The starting design is a 122-residue nanobody set against a cation transporter from Oceanisphaera, or possibly one domain of it. All structures and binding outcomes here are computed predictions, not assay results.

Target: MITLTRLLAETSKVDRLVIQSHDMCMYLVELTLAGKPEVLAGEDGRPRVFRSIEHIKEALAELEVAGAVLVQHSPYHEMIGLAEESVPPLELDIVWPARQLG

Starting nanobody: QVQLVESGGGSVQAGGSLRLSCAASGSIDSNTLFGWYRQAPGKQRELVAAIAGDTNTVYADFVKGRFTISRDNAKNTVYLQMNSLKPEDTAVYYCKAILFSRNFLRYYTEYWGQGTQVTVSS

Predicted structure:
Amino acid sequence: MITLTRLLAETSKVDRLVIQSHDMCMYLVELTLAGKPEVLAGEDGRPRVFRSIEHIKEALAELEVAGAVLVQHSPYHEMIGLAEESVPPLELDIVWPARQLG
Amino acid sequence: QVQLVESGGGSVQAGGSLRLSCAASGSIDSNTLFGWYRQAPGKQRELVAAIAGDTNTVYADFVKGRFTISRDNAKNTVYLQMNSLKPEDTAVYYCKAILFSRNFLRYYTEYWGQGTQVTVSS
Repeated sequence: MITLTRLLAETSKVDRLVIQSHDMCMYLVELTLAGKPEVLAGEDGRPRVFRSIEHIKEALAELEVAGAVLVQHSPYHEMIGLAEESVPPLELDIVWPARQLG
Repeated sequence: QVQLVESGGGSVQAGGSLRLSCAASGSIDSNTLFGWYRQAPGKQRELVAAIAGDTNTVYADFVKGRFTISRDNAKNTVYLQMNSLKPEDTAVYYCKAILFSRNFLRYYTEYWGQGTQVTVSS
């Protein structure tokens, strides 16, 4: 895992960004940094949760992102009685804003 | 295996307060995400608040500072302090845990509590 503070201090380019969306309201972030996968962490070393994709874009505005994907997990798979693997998540390419240098 | 047991629901007058508890038993790791959800009759279940770790929290817009999610790691218990309650807060409130597989957020297991009824009368 990598904290946002360390990410912004040590990194200028993200090879791949994956946003994991749960219930359309909880977003977690995975990054590929120089070929190495990382999970974006809070300062307590645990995965950081965001309220929206826009908050993620704001937090990572100073980074160059080569490609970004949104993965949407079914928020109610237990309500429809299907196993998770029988209802695969949606994967959507997302447009990422140009790097904003401060 | 994780079991979640909610408590603290009940009836309260508008403007009142309730504190919901979610006691988690079983294997909880550092990557576990907890959330409170609610479902009113005829509506879809919706997120109220979520907490990752001790202090990383998110809230639904309708909360507007009235509710606070917190966690007691020593007791493996997650709380929802609900203040300034309104009749529209009437719902069944559910606790959810999401356990991720090591450092891979794509692979996860969800656990739900049974729900606890909150009724706010005007």

Numbering runs sequentially along each chain, not by an antibody scheme. The nanobody's CDR1 and CDR2 meet the target's loop around D44, R46 and P47. CDR3 lies across target strand residues H22, L28, E30 and V39, while framework Y37 and CDR3 K96 engage the target's D23. Each design mutates the parent sequence, the best nanobody so far.

In CDR2, N56 hydrogen-bonds to the target's P47 backbone and rests against R48; in CDR3, E110 sits near the target's similarly charged D23 and E78. True or false: N56W with E110Q would boost predicted affinity? False; it drops sharply, and no reliable binding arrangement emerges. Removing repulsion seems harmless, so suspicion falls on the bulky tryptophan, though neither mutation is tested alone.

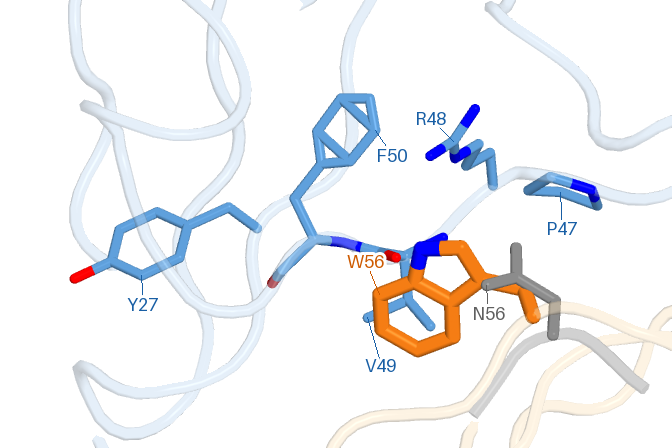
N56W overlaid on the parent's pose near target P47 and R48, with the old side chain gray, the new orange and target residues blue. Dashes in these pictures mark polar contacts in a single prediction; the text goes by what most predictions agree on, which may be fewer bonds.

CDR2's D54 bonds to the target's D44 and R46, while CDR3's F100 contacts target L28 and Y108 contacts H22 and H73. Does the D54G, F100L, Y108L design hold on more tightly? Seemingly not; its predicted grip loosens greatly, and its placement is uncertain. Losing a salt bridge and two aromatic rings together may remove too much support.

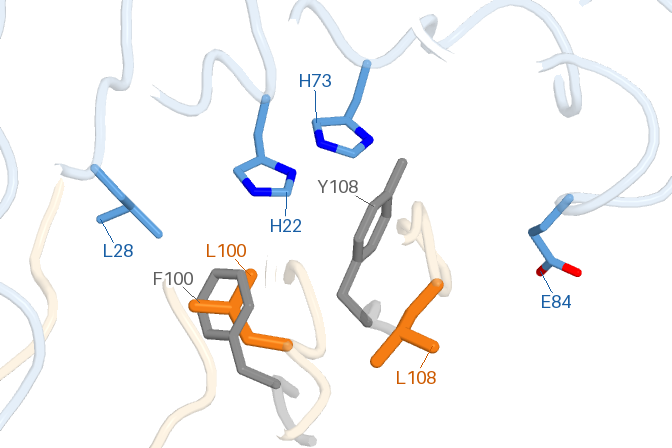
Y108L and F100L with target H22, L28 and H73.

Within CDR3, L99 has no lasting target contact, N103 grazes the target's V39, and Y108 hydrogen-bonds to its H73. Would L99V, N103G and Y108F bind better or worse than the parent sequence? Better, by prediction, and all three are carried forward. F108 still packs against both target histidines, suggesting the hydroxyl is dispensable. V99 and G103 make no persistent contact, and the binder's N56 gains a bond to the target's V49 backbone. The credit cannot be assigned.

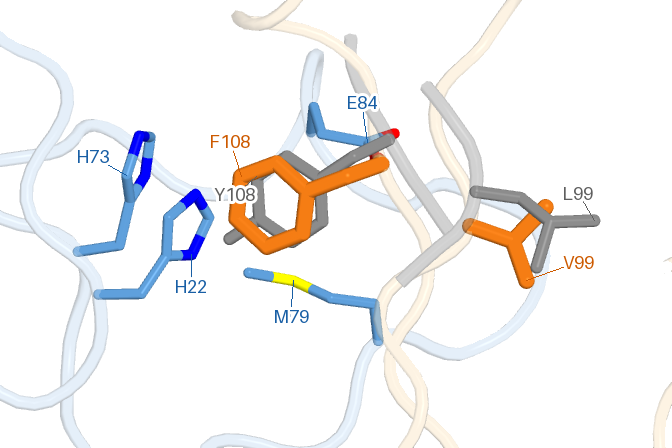
Y108F and L99V with target H22, H73, M79 and E84.

CDR2's A52 now only brushes the target's D44, P47 and V49, and D54 makes a backbone hydrogen bond to D44 despite their matching charges. True or false: A52I with D54S strengthens predicted binding? True, it improves, and this becomes the parent sequence. I52 packs against target P47 and V49, and S54 keeps the backbone bond. Filling a hydrophobic gap and removing repulsion may both contribute.

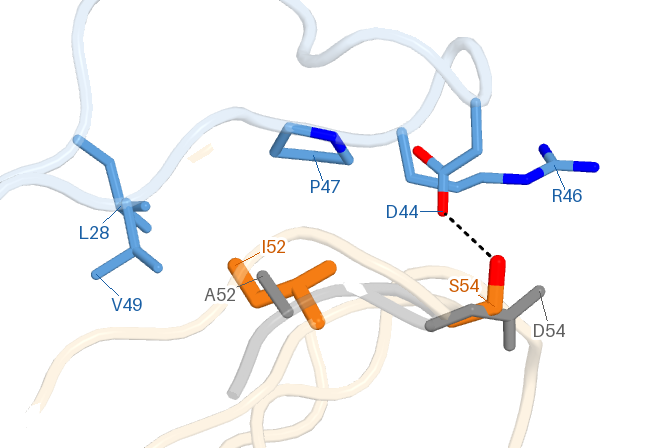
A52I and D54S with target D44, R46, P47 and V49.

CDR2's Y59 makes a backbone hydrogen bond to the target's R51, and CDR3's R106 skims its Q20 and E30. How does Y59R with R106L rate: helps, hurts or neutral? It hurts predicted binding badly. The backbone bond disappears, framework L47 loses contact with R51 too, and L106 scarcely reaches E30. The ring at 59 may hold its backbone in position.

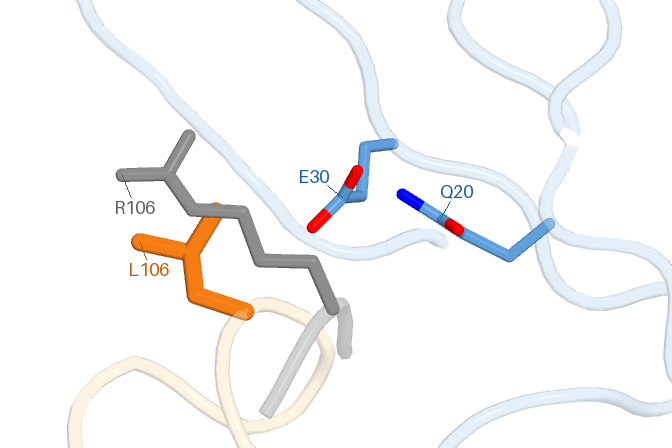
R106L with target Q20 and E30.

CDR1's N31 rests on the target's P47, R106 remains peripheral, and F108 lies against target H22 and H73. True or false: N31Y, R106Y and F108N would raise computed affinity? False; it goes down. Y31 reaches target M1, R46 and P47, and Y106 reaches V71 and P89, but N108 largely leaves the histidines. The backbone bonds from binder S54 and Y59 also vanish. The new packing apparently fails to repay these losses.

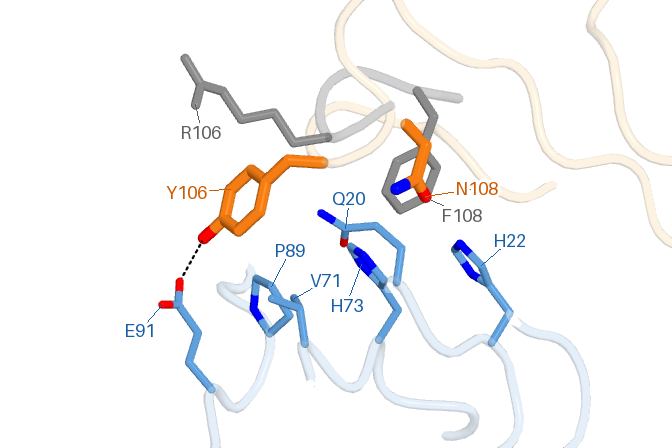
R106Y and F108N with target H22, V71, H73 and P89.

S54 and Y59 bond through backbone to the target's D44 and R51, and F100 lies on its L28. Does the S54T, Y59F, F100Y design grip more tightly? Seemingly yes, in the prediction, and it becomes the parent sequence. Both backbone bonds survive, while Y100 keeps L28 and adds packing and a hydrogen bond to target H22. Elsewhere, binder N31 bonds to target R46, I52 reaches L28, and F104 meets P37. The new hydroxyl is a plausible contributor, but is not isolated.

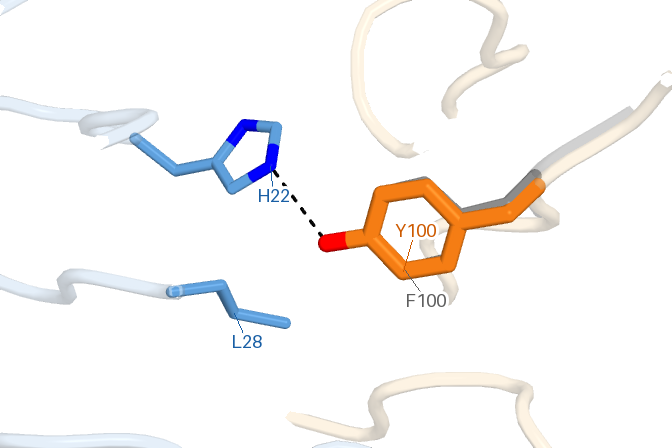
F100Y with target H22 and L28.

CDR1's S30 hydrogen-bonds to the target's R46, CDR2's G53 lightly touches its D44 and R46, and CDR3's I98 packs against its H22. Would S30T, G53D and I98K bind better or worse than the parent sequence? Far worse, as modelled, with no dependable complex. Aspartate might repel D44, and lysine would put charge into a packed contact.

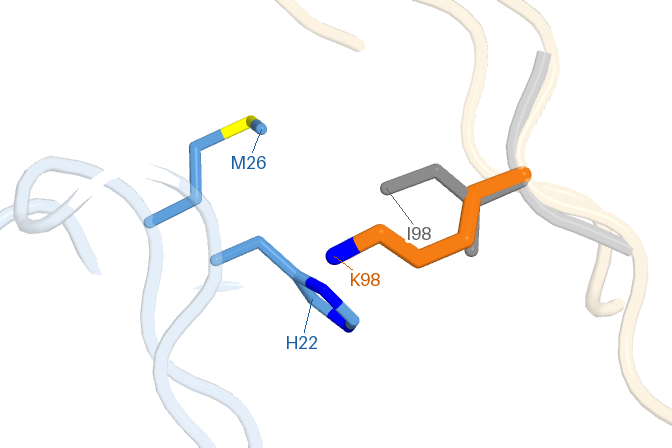
I98K overlaid on the parent's pose near target H22 and M26.

S30 and N31 both hydrogen-bond to the target's R46, and T54 bonds to its D44. True or false: S30Q, N31Y and T54H strengthen computed binding? False; it gets much weaker, and the nanobody finds no convincing position. Three larger side chains may crowd the same target loop.

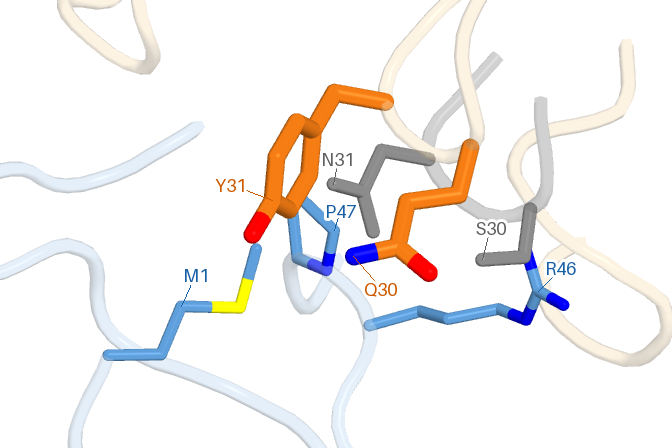
N31Y and S30Q with target M1, R46 and P47.

CDR3's L105 nestles among the target's Q20, L28, E30 and V39, with a backbone bond to E30, while R106 makes only glancing contacts. Does L105F with R106Y help, hurt or prove neutral? It hurts predicted binding. F105 keeps those neighbours and adds target P47, and Y106 reaches V71 and P89, but the E30 bond is gone. The larger ring may push the backbone out of register.

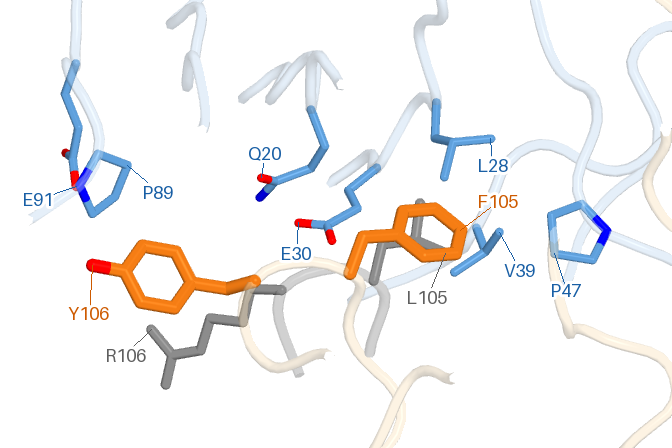
L105F and R106Y with target L28, E30, V39 and P89.

G53 sits at the edge of the target's D44 and R46, beside T54 and its bond to D44. True or false: G53W with T54H would boost modelled affinity? False; it falls steeply, leaving no trustworthy placement. This CDR2 turn probably has little room for two rings.

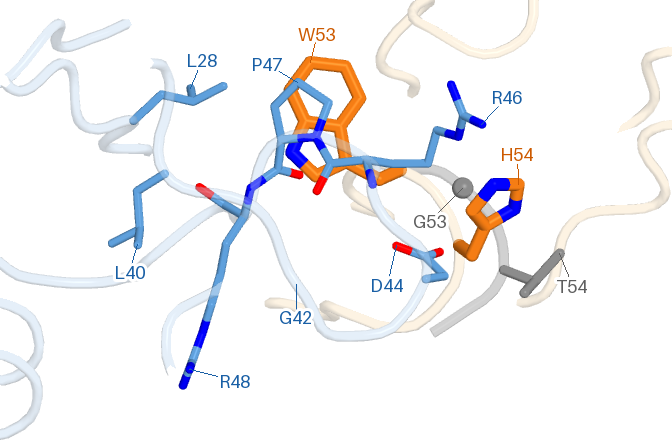
G53W and T54H overlaid on the parent's pose near target D44, R46 and P47.

G53 and R106 touch the target only lightly, while F59 keeps the backbone bond to its R51. Does the G53Y, F59Q, R106E design hold on more tightly? Seemingly not; the predicted grip is far looser. Y53 packs against target R46, P47 and V49, but the nanobody shifts, and its S30 and N31 lose their packing. Q59 loses R51, and E106 approaches the target's negative E30. Displacement and repulsion could each be costly.

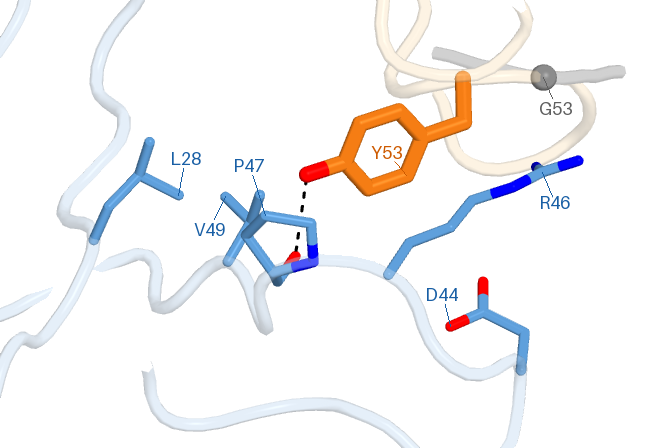
G53Y with target R46, P47 and V49, the old binder overlaid on the new pose.

CDR1's L33 packs against the target's M26, I98 against its H22, and F59 bonds to its R51. Would L33W, F59Y and I98Y bind better or worse than the parent sequence? Much worse, by prediction, with no secure pose. Earlier parents accommodate Y59, so crowding at 33 or 98 is the likelier cause.

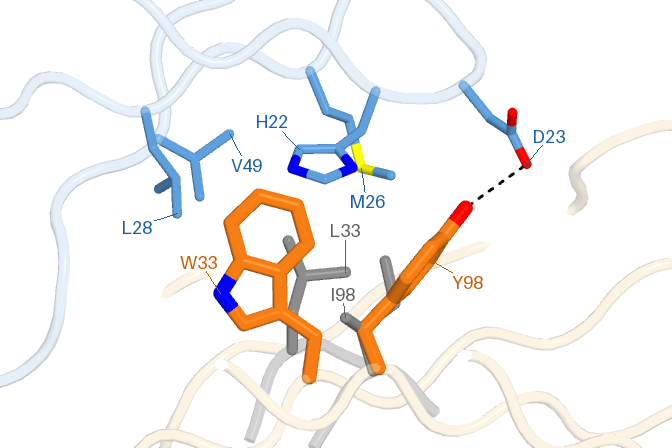
L33W and I98Y with target H22, D23 and M26.

L33 leans on the target's M26, CDR2's A50 just brushes it, and T54 bonds to target D44. True or false: L33P, A50V and T54I strengthen predicted binding? False; it weakens greatly, and the complex is not reliably placed. Proline may distort the backbone, though the two larger side chains could also be responsible.

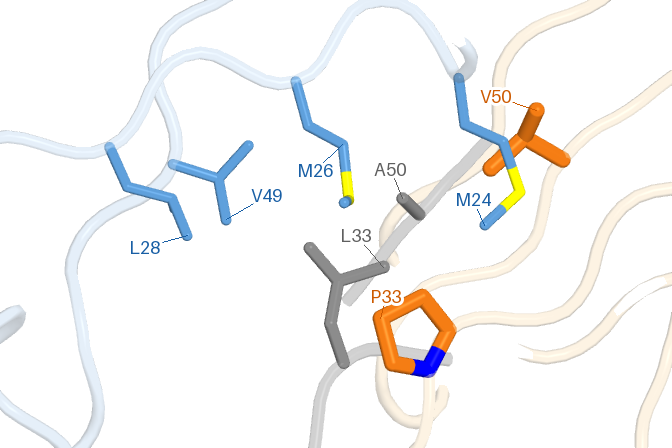
L33P and A50V with target M24, M26 and V49.

N31 hydrogen-bonds to the target's R46, and N56 now bonds to its D44 and the backbone of R46 and P47. How does N31D with N56Y rate: helps, hurts or neutral? It hurts predicted binding severely, giving no credible arrangement. Aspartate could in principle suit R46, whereas tyrosine, like tryptophan earlier, probably cannot reproduce N56's compact bonding.

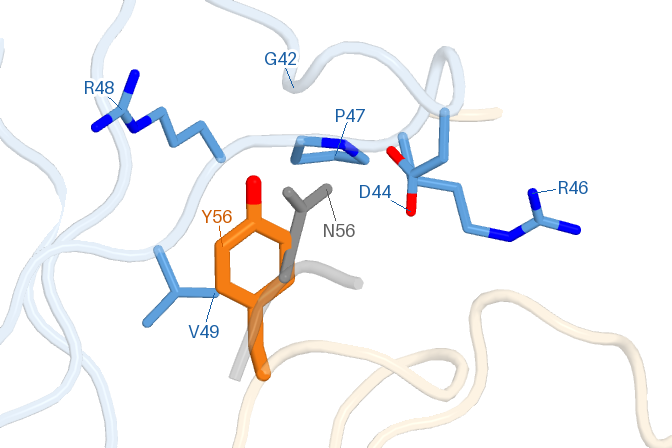
N56Y with target D44, R46 and P47.

L33 contacts the target's M26, Y100 bonds to its H22, and L105 covers its L28 and V39 beside E30. True or false: L33F, Y100F and L105D would boost computed affinity? False; it plunges, with no well-defined pose. Earlier parents tolerate F100, so the likelier problems are extra bulk at 33 or an acid placed among hydrophobic residues and next to E30.

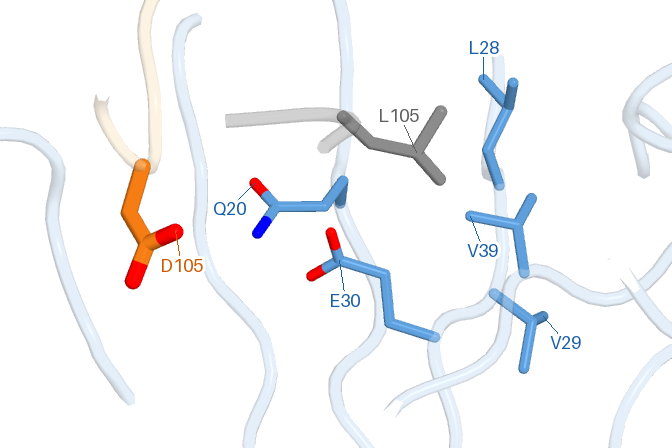
L105D overlaid on the parent's pose near target L28, E30 and V39.

The best design overall is the one made by S54T, Y59F and F100Y. Relative to the start it carries A52I, D54T, Y59F, L99V, F100Y, N103G and Y108F, and it is predicted to bind far better, with a confidently modelled interface.

Final nanobody: QVQLVESGGGSVQAGGSLRLSCAASGSIDSNTLFGWYRQAPGKQRELVAAIIGTTNTVFADFVKGRFTISRDNAKNTVYLQMNSLKPEDTAVYYCKAIVYSRGFLRYFTEYWGQGTQVTVSS

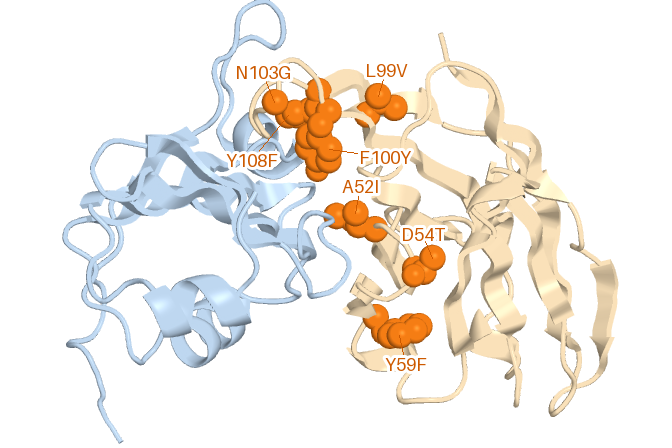
The final complex, with the target pale blue, the binder pale orange and side chains that differ from the start as orange spheres.

What does this target want from a binder? Mutations always come in groups here, so single-position lessons remain inferences. The predictions favor closely fitting aliphatic side chains on its hydrophobic surface: binder L33 on target M26, I52 on L28, P47 and V49, and L105 on L28 and V39. Around target H22 they favor I98 and aromatic rings at 100 and 108, with a hydroxyl available at 100.

The target's D44 to P47 loop appears to suit small polar partners, namely binder S30, N31, T54 and N56, with glycine at 53. The favored designs also keep Y37 and K96 on target D23, an aromatic residue at 59, and backbone bonds to target D44, R51 and E30. The predictions argue against bulky rings at 31, 33, 53, 54 and 56, acids near target D44 or E30, and extra packing gained at the expense of those backbone bonds.